# Designing a nanobody against a Gemmata MpsC domain protein

The target is a protein from Gemmata, annotated as a Na+-translocating membrane potential-generating system MpsC domain-containing protein. This sequence may be just one domain of it.

Target: MDVFRFVKRAMKSNDPTRRYMLVTGDGTRAGDIEVIPPAHGTVRLDVVLRPVLSDAAREDALNTTRRFLDELAGGWGVQLDEESGASGLEEQPDGNFRVQIEYRAI

The site spans a helical stretch from Asp55 to Arg67 and the neighboring strands, including an acidic segment from Asp81 to Glu91 with a short loop at Ser87, Gly88 and Leu89. The binder is a 118-residue nanobody, numbered sequentially rather than by an antibody scheme.

Starting nanobody: QVQLQESGGGLVQAGGSLRLSCAASGTTVSRYSNGWYRQAPGKEREFVATIRVDGRTYYADSVKGRFTISRDNAKNTVYLQMNSLKPEDTAVYYCAVFRLRPRFKTYWGQGTQVTVSS

Here is the predicted structure of the unmutated complex.
């Protein structure tokens, strides 16, 4: 069973985007996450997952990421409500899988 | 309960066309992204096409220009129009619905066989 950890990447100047590397318990890089903090009542999430993950592991990674995002949202003084848009699971030319989601923040 | 029923598969000669359908129950296809995947014997399941909630579509390079994904919300059905079929398109085709609530979950259909002969 894969246990996922989030390793924060350095912030870029004048860029509010929070970036994390998603890592399995054994240290394998499983993907990357970008979160744009609340702006005009919306939080945006962009997740890229590497093809080494099984279908079940990808679902686990996405669900773990949502719980992590709930923690970040609490730190910003908001709760995530329903999603206002979502891409679904999209395979990229390099074999990675991408999911883009917008959440209403309340 | 989410159920997905694919249909429209069959045997077709190279250069021919097929239209696959995926009738959904227990979910509303327009609320989520939907996709088509395929699996040939001895190969991993591979991505074919997706359609987003906003209607934007994405395709694997191997099918671009030949395949079209679409959705009929009134019929709660997702389609894959397959034109200019090649023997390498031979596979079992699976419909998928990517639900986000209460948690991320992909629902798969049972699959429909597409066989393209030369």
């Amino acid at each position: 069973m894969d246990v996922f950890r989030f390793v924060k990447r350095a912030m870029k100047s004048n860029d509010p985007t929070r970036r994390y590397m998603l890592v399995t318990g054994d240290g394998t890089r499983a993907g990357d996450i970008e979160v744009i903090p609340p702006a005009h009542g919306t939080v945006r999430l962009d997740v890229v997952l590497r093809p080494v993950l099984s279908d079940a592991a990808r679902e686990d990674a996405l669900n773990t990421t949502r719980r992590f995002l709930d923690e970040l949202a609490g730190g910003w003084g908001v709760q995530l409500d329903e999603e206002s848009g979502a891409s679904g699971l999209e395979e990229q030319p390099d074999g990675n899988f991408r999911v883009q989601i917008e959440y209403r923040a309340i | 309960q989410v159920q997905l029923q694919e249909s429209g598969g069959g045997l077709v000669q190279a250069g021919g066309s097929l239209r696959l359908s995926c009738a959904a129950s227990g979910t509303t296809v327009s609320r989520y992204s939907n996709g088509w995947y395929r699996q040939a014997p001895g190969k991993e399941r591979e991505f074919v096409a997706t359609i987003r909630v906003d209607g934007r579509t994405y395709y694997a390079d191997s099918v671009k220009g030949r395949f079209t994904i679409s959705r009929d919300n009134a019929k709660n059905t997702v389609y894959l129009q397959m034109n200019s079929l090649k023997p390498e398109d031979t596979a079992v085709y699976y419909c998928a619905v990517f639900r986000l609530r209460p948690r991320f979950k992909t629902y798969w259909g049972q699959g429909t066989q597409v066989t393209v002969s030369s």

All structures and outcomes here are computed predictions, and none comes from an experiment. Each trial changes the nanobody and compares it with the baseline, the best design so far.

1. Arg101→Phe replaces a CDR3 arginine that lies against the target's Glu83 and forms a salt bridge with it. Predicted affinity is lower. The variant has no reliable pose, so its contacts are unknown, but the lost charge pair is a plausible cost.

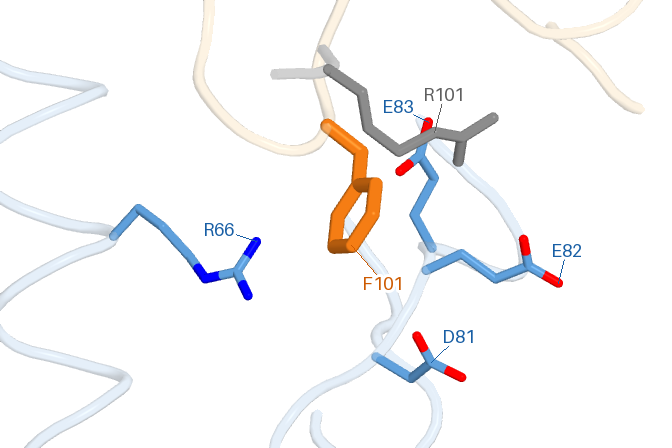
Arg101→Phe near the target's Arg66, Asp81, Glu82 and Glu83, with the old side chain in gray, the new one in orange and target residues in blue. Dashes in these pictures mark polar contacts in a single prediction; the description keeps to bonds found in a majority of the models.

2. Arg52→Lys/Leu100→Lys/Phe104→Glu alters CDR2 and CDR3. On the target, Arg52 touches Ser87, pairs with Glu90 and hydrogen-bonds to Gln100; Leu100 meets Glu83 and Ala86; and Phe104 rests on Leu62, Asn63 and Ile101. The modelled interaction gets weaker, and the placement becomes uncertain. Putting charges in place of two hydrophobic contact residues may be responsible, though the changes cannot be separated.

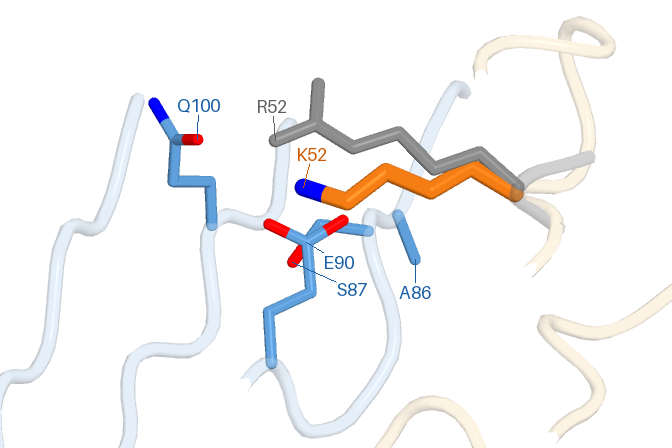
Arg52→Lys, with the variant laid onto the earlier design's pose, beside the target's Ala86, Ser87, Glu90 and Gln100.

3. Ser33→Thr/Phe98→Asn/Arg103→Leu includes two residues at the target's loop. Ser33 in CDR1 hydrogen-bonds to the backbone of Ser87 and Gly88, and Phe98 in CDR3 covers Gly88 and Leu89. Arg103 only grazes the target's Asn63. This variant is predicted to bind worse and has no dependable pose. Crowding at 33 or loss of the ring at 98 could disturb the hold on the loop.

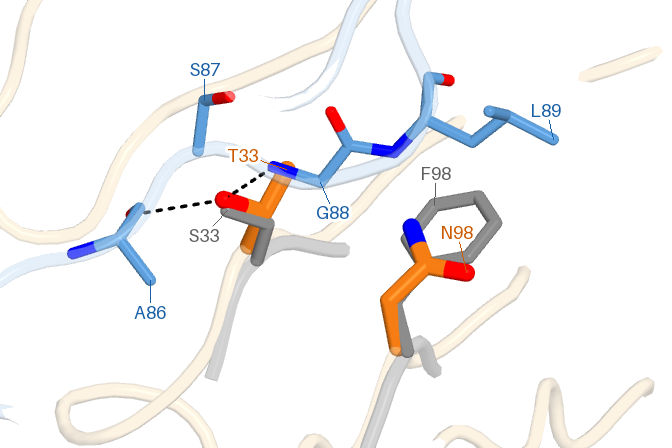
Ser33→Thr and Phe98→Asn by the target's Ala86, Ser87, Gly88 and Leu89.

4. Val53→Ser/Arg101→Phe/Arg103→Trp removes the salt bridge to the target's Glu83, along with light contacts from Val53 to Ala86 and from Arg103 to Asn63. Predicted affinity is higher, and all three changes enter the baseline. Trp103 lies across the target's Asn63, Arg66 and Arg67, while Phe101 meets its Asp81, Glu82 and Tyr103. Ser53 remains peripheral. Since Phe101 alone was unfavorable, the gain depends on at least one companion change. Tryptophan is the likelier candidate, because its broad ring suits arginine side chains that a third arginine would repel, but it is not tested alone.

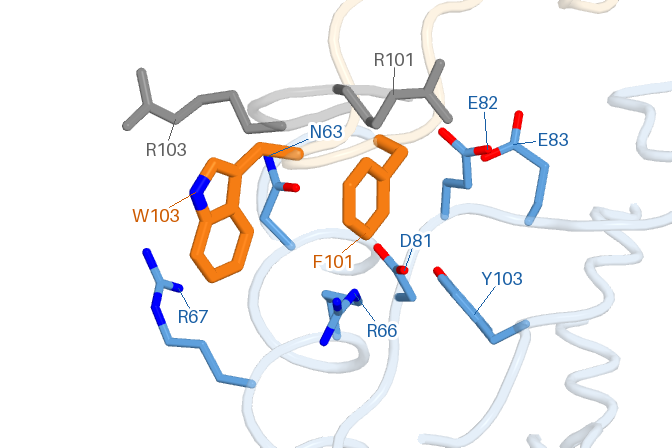
Arg101→Phe and Arg103→Trp with the target's Asn63, Arg66, Arg67, Asp81, Glu82, Glu83 and Tyr103.

5. Arg52→Tyr/Phe101→Leu/Phe104→Tyr changes three contact residues. Arg52 now touches the target's Gly88 and bonds to its Gln100, Phe101 occupies its new site, and Phe104 still sits on Leu62, Asn63 and Ile101. The modelled interaction gets much weaker. No trustworthy pose emerges, and any of the three could be the cause.

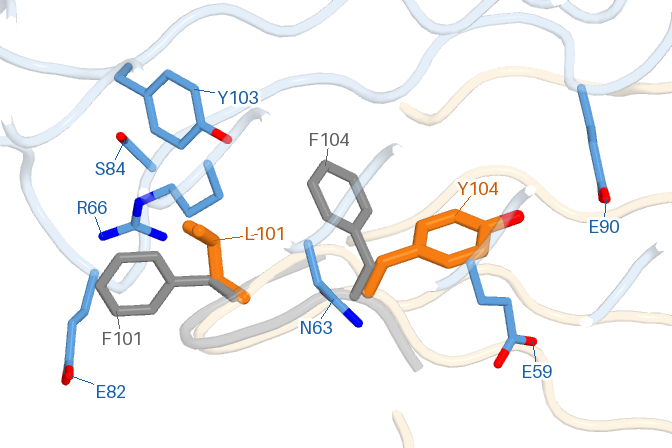
Phe104→Tyr and Phe101→Leu, with target residues including Glu59, Asn63, Arg66, Glu82 and Tyr103.

6. Phe104→Leu swaps the ring on the target's Leu62, Asn63 and Ile101 for a branched side chain. The nanobody is predicted to bind far worse and can no longer be placed with confidence. Hydrophobicity alone seems insufficient here: the gap between helix and strand probably needs the size and flat shape of phenylalanine.

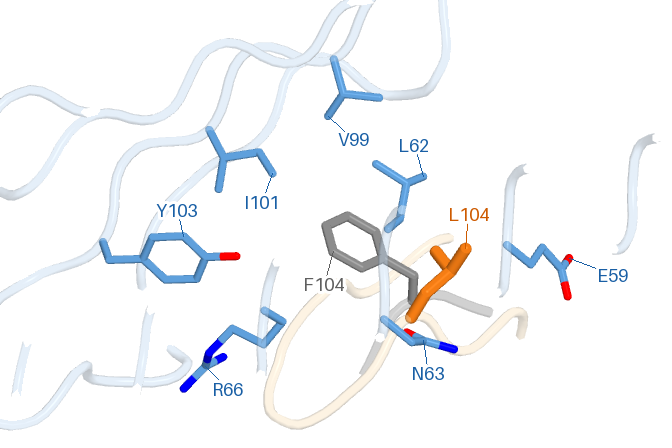
Phe104→Leu among the target's Glu59, Leu62, Asn63, Arg66, Val99, Ile101 and Tyr103.

7. Asp54→Ser shortens a CDR2 residue that contacts the target's Ala86. Predicted affinity falls, and the pose is uncertain. That modest contact does not explain the result, though aspartate may help shape the CDR2 turn.

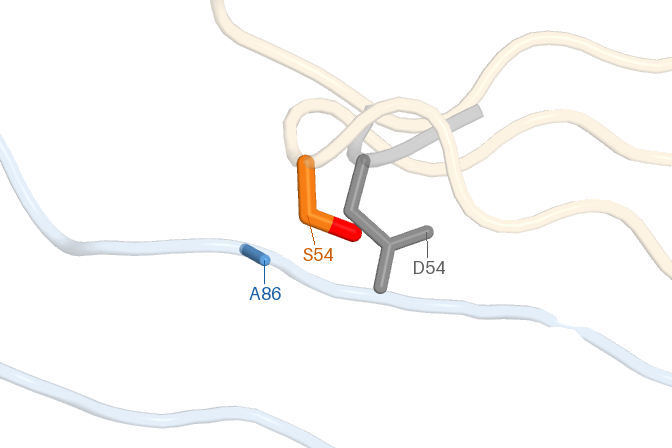
Asp54→Ser next to the target's Ala86.

8. Leu100→Ala trims a CDR3 side chain that touches the target's Ile101. The modelled interaction gets much stronger, and Ala100 joins the baseline. Its backbone hydrogen-bonds to the target's Glu83 and Tyr103, and it fits against both as well as Ile101. Elsewhere, the binder's Tyr32 reaches Glu83, and its Tyr37 bonds to the backbone of Leu89. Leucine probably held CDR3 too far out, whereas a methyl group lets the main chain come close enough to bond.

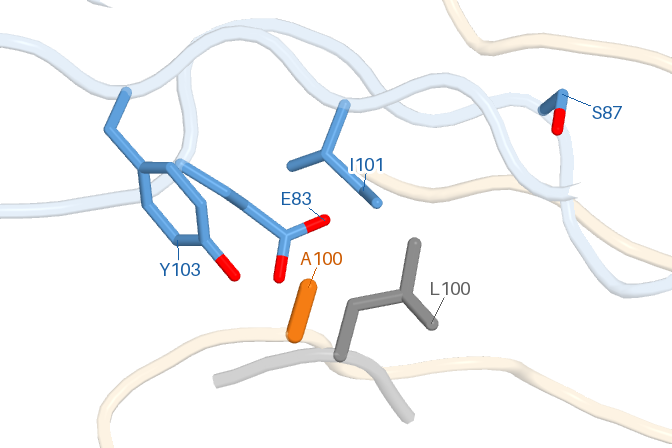
Leu100→Ala with the target's Glu83, Ser87, Ile101 and Tyr103.

9. Pro102→Arg replaces a CDR3 proline whose backbone accepts a hydrogen bond from the target's Arg66. Predicted affinity is much lower. Arg102 only brushes Arg66, which bonds to the binder's Phe101 instead, and both Tyr32 and Ala100 lose their hold on the target's Glu83. Proline likely fixes a useful loop shape, while arginine adds flexibility and a like charge near Arg66.

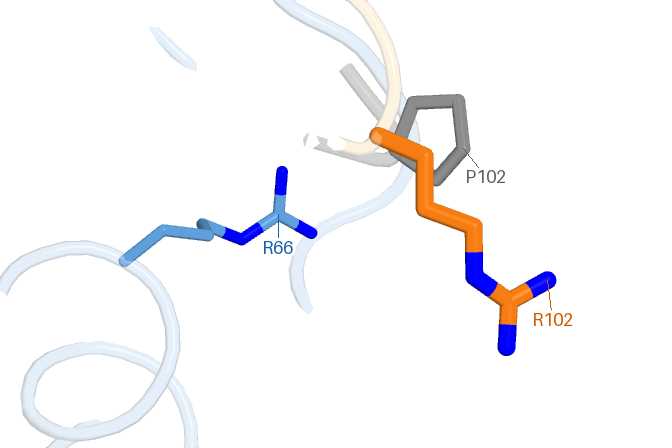
Pro102→Arg beside the target's Arg66.

10. Tyr32→Asn/Tyr58→Arg/Phe104→Tyr changes an aromatic in each CDR. On the target, Tyr32 touches Glu83, Tyr58 lies on Glu90 and bonds to the Glu91 backbone, and Phe104 contacts Leu62, Asn63, Arg66 and Ile101. The result is predicted to bind far worse. Asn32 has no lasting contact, and Arg58 stays on Glu90 but drops the backbone bond. Tyr104 keeps Leu62 and a backbone bond to Asn63 but loses its other packing. Its hydroxyl may fit poorly, although all three positions give something up.

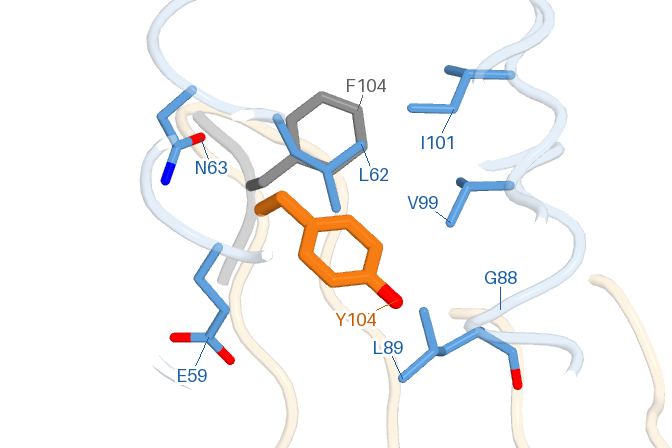
Phe104→Tyr, with target residues including Glu59, Leu62, Asn63, Val99 and Ile101.

11. Arg99→Lys exchanges positive side chains at a CDR3 position that skims the target's Glu83. Predicted affinity is essentially unchanged, and the baseline keeps arginine. Lysine makes the same faint contact, suggesting that either residue serves here.

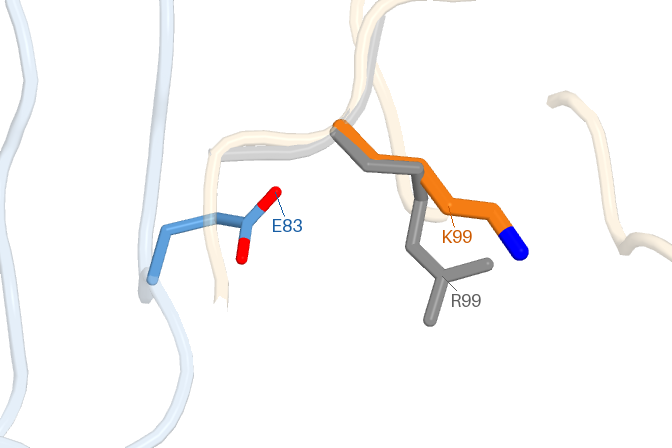
Arg99→Lys near the target's Glu83.

12. Ala100→Arg puts a long, charged side chain where alanine meets the target's Glu83, Ile101 and Tyr103. The modelled interaction becomes far weaker. The backbone hydrogen bonds survive, but packing against Tyr103 is lost, and the binder's Phe101 no longer rests on the target's Arg66. As with leucine, bulk appears to be the problem, even with an acidic residue nearby.

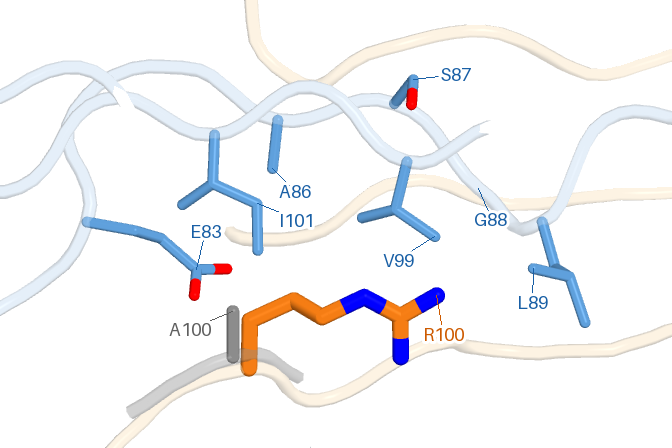
Ala100→Arg, with target residues including Glu83, Ser87, Leu89, Val99 and Ile101.

13. Tyr32→Ser/Thr50→Asn/Arg52→Ser changes the residue touching the target's Glu83 and two that bond to its Glu90, Thr50 through a hydrogen bond and Arg52 through a salt bridge. Predicted affinity drops sharply. Ser32 makes no stable contact, Asn50 and Ser52 hardly reach the target, and the binder's Tyr58 loses its bond to Glu91. Dismantling the network around Glu90 is a likely cause, though it is not isolated from the change at 32.

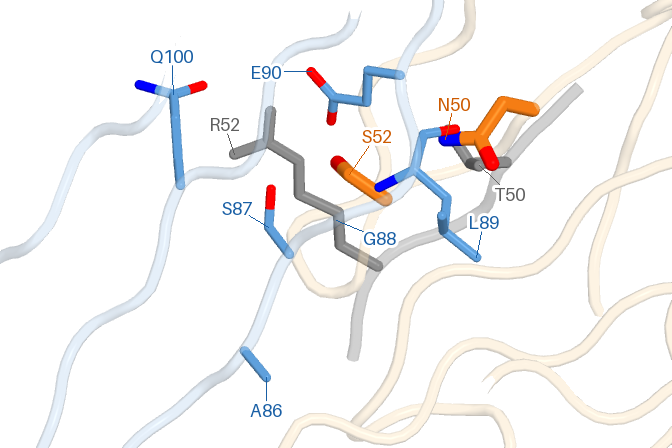
Arg52→Ser and Thr50→Asn, with target residues including Ser87, Gly88, Glu90 and Gln100.

14. Ser33→Ala/Ser53→Ala/Phe101→Pro removes two hydroxyls and a ring. Ser33 bonds to the target's loop, and Ser53 grazes its Gly85. Phe101 contacts the target's Arg66, Leu80, Asp81, Glu82 and Tyr103, with a backbone bond to Glu83. The variant is predicted to bind much worse. Ala33 touches Ser87 without bonding, Ala53 has no consistent partner, and Pro101 reaches only Glu82 and Glu83. Proline lacks both the broad ring and a backbone NH, so it probably shares the cost with Ala33.

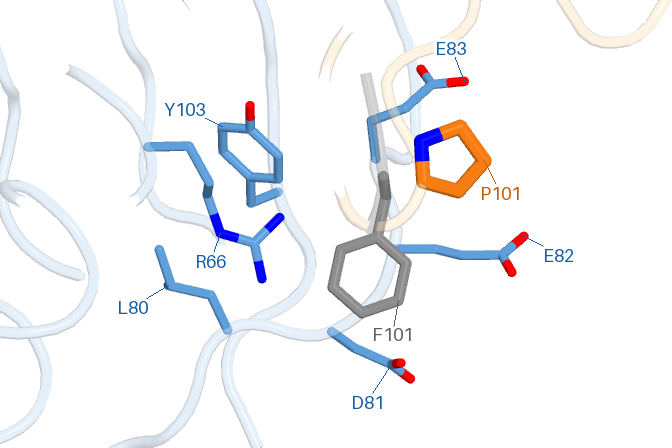
Phe101→Pro with the target's Arg66, Leu80, Asp81, Glu82, Glu83 and Tyr103.

15. Ser33→Phe places a large ring where serine bonds to the backbone of the target's Ser87 and Gly88. The modelled interaction gets much weaker. Phe33 finds no steady contact, and the binder's Tyr37 and Thr50 lose their hydrogen bonds to Leu89 and Glu90. A small hydroxyl-bearing residue seems to seat the loop and so support the bonds beside it.

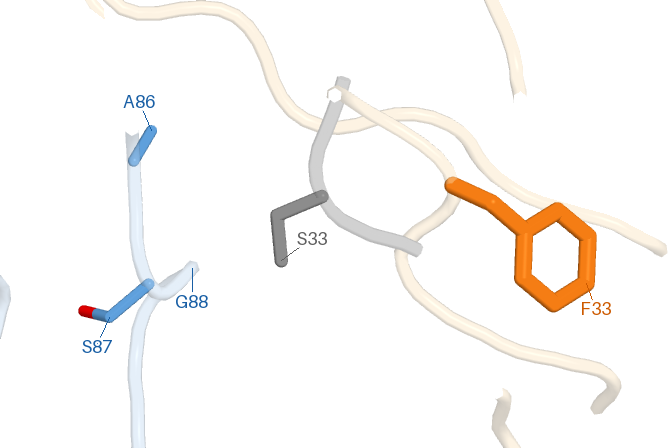
Ser33→Phe by the target's Ala86, Ser87 and Gly88.

16. Phe98→Glu/Ala100→Leu/Phe104→Tyr alters the CDR3 residues on the target's Gly88, on its Glu83 and Tyr103, and on its Leu62 and Ile101. Predicted affinity is far lower, with no convincing pose. Restoring leucine undoes the change from trial 8, and the new acid and hydroxyl may add to the loss.

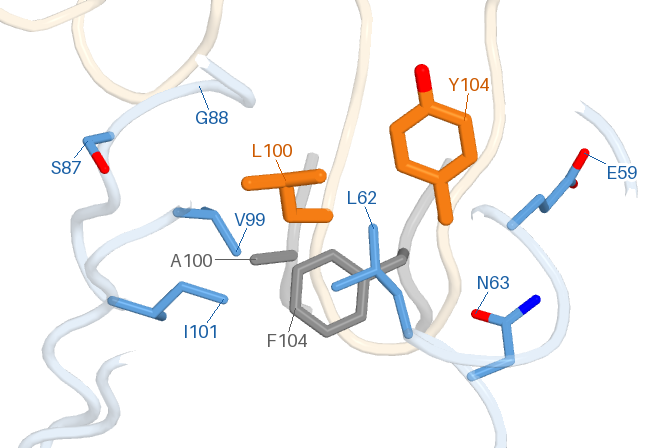
Phe104→Tyr and Ala100→Leu, with target residues including Leu62, Asn63, Ser87, Gly88 and Ile101.

17. Tyr58→Phe/Phe98→Leu/Ala100→Glu changes the binder's contacts with Glu90 and Glu91, with Gly88, and with Glu83, Ile101 and Tyr103, respectively. The design is predicted to bind much worse, and its position on the target is unresolved. Glu100 would bring bulk and negative charge close to the target's Glu83, but the lost hydroxyl and ring could matter too.

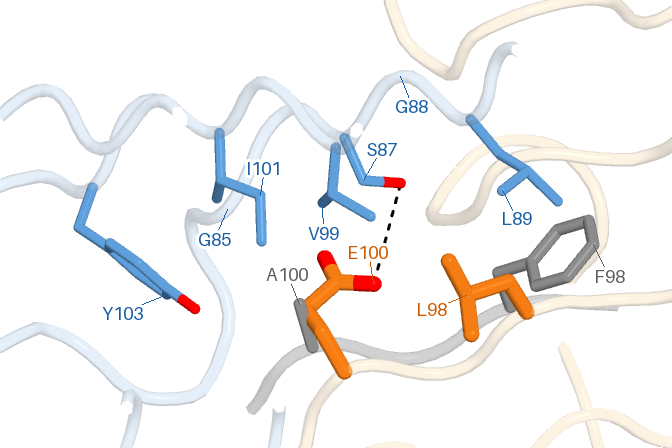
Ala100→Glu and Phe98→Leu, with target residues including Gly88, Leu89, Ile101 and Tyr103.

18. Tyr32→Ile/Arg52→Tyr/Phe98→Trp replaces the residue on the target's Glu83, the arginine bonded to its Glu90 and Gln100, and the ring over its Gly88. The modelled interaction weakens greatly. Ile32 and Trp98 keep their partners, but Tyr52 only touches Ser87, and the binder's Thr50 also lets go of Glu90. New bonds elsewhere, including a salt bridge from the binder's Arg99 to Glu83, do not compensate. Losing Glu90 is again a plausible explanation.

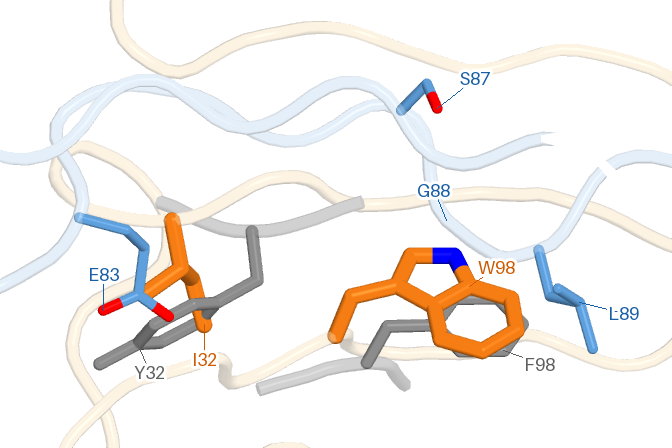
Phe98→Trp and Tyr32→Ile with the target's Glu83, Ser87, Gly88 and Leu89.

The best design is the one from trial 8, carrying Val53→Ser/Leu100→Ala/Arg101→Phe/Arg103→Trp. It is predicted to bind far better than the starting nanobody, with a confidently modelled interface.

Final nanobody: QVQLQESGGGLVQAGGSLRLSCAASGTTVSRYSNGWYRQAPGKEREFVATIRSDGRTYYADSVKGRFTISRDNAKNTVYLQMNSLKPEDTAVYYCAVFRAFPWFKTYWGQGTQVTVSS

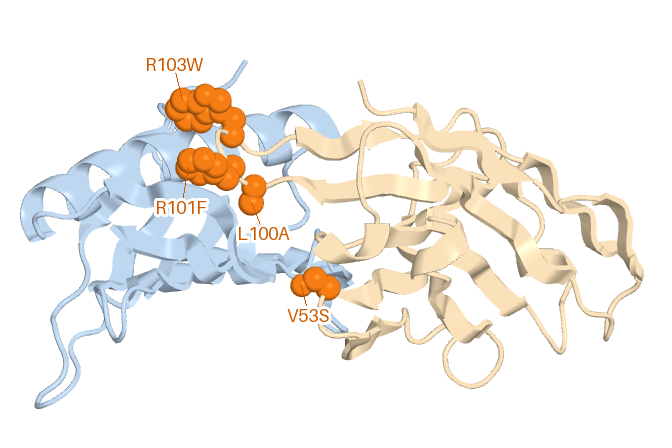
The whole final complex, with the target in pale blue, the binder in pale orange and side chains that differ from the start as orange spheres.

The predictions favor a CDR3 that sits close to the target and presents rings to it. Alanine at 100 lets the backbone approach the target's Glu83 and Tyr103, and proline at 102 appears to hold the loop's shape. Phe104 spans the target's Leu62 and Ile101, and Trp103 covers its Arg66 and Arg67. Phe101 lies by the target's Leu80 and Tyr103, though it is favored only in combination with other changes.

Around the target's loop, the predictions favor small or precisely placed polar groups. Ser33 and Tyr37 bond to the loop backbone, beside Phe98, while Thr50, Arg52 and Tyr58 surround the target's Glu90. The evidence for those last three comes only from combined changes. Position 99 accepts arginine or lysine, whereas Asp54 is worth keeping despite its unclear role.

The changes to avoid are bulk at 33 or 100, arginine at 102, leucine at 104 and, probably, anything that breaks the bonds to Glu90. Although the site is rich in acidic residues, the predictions favor close fit and backbone hydrogen bonds over added positive charge.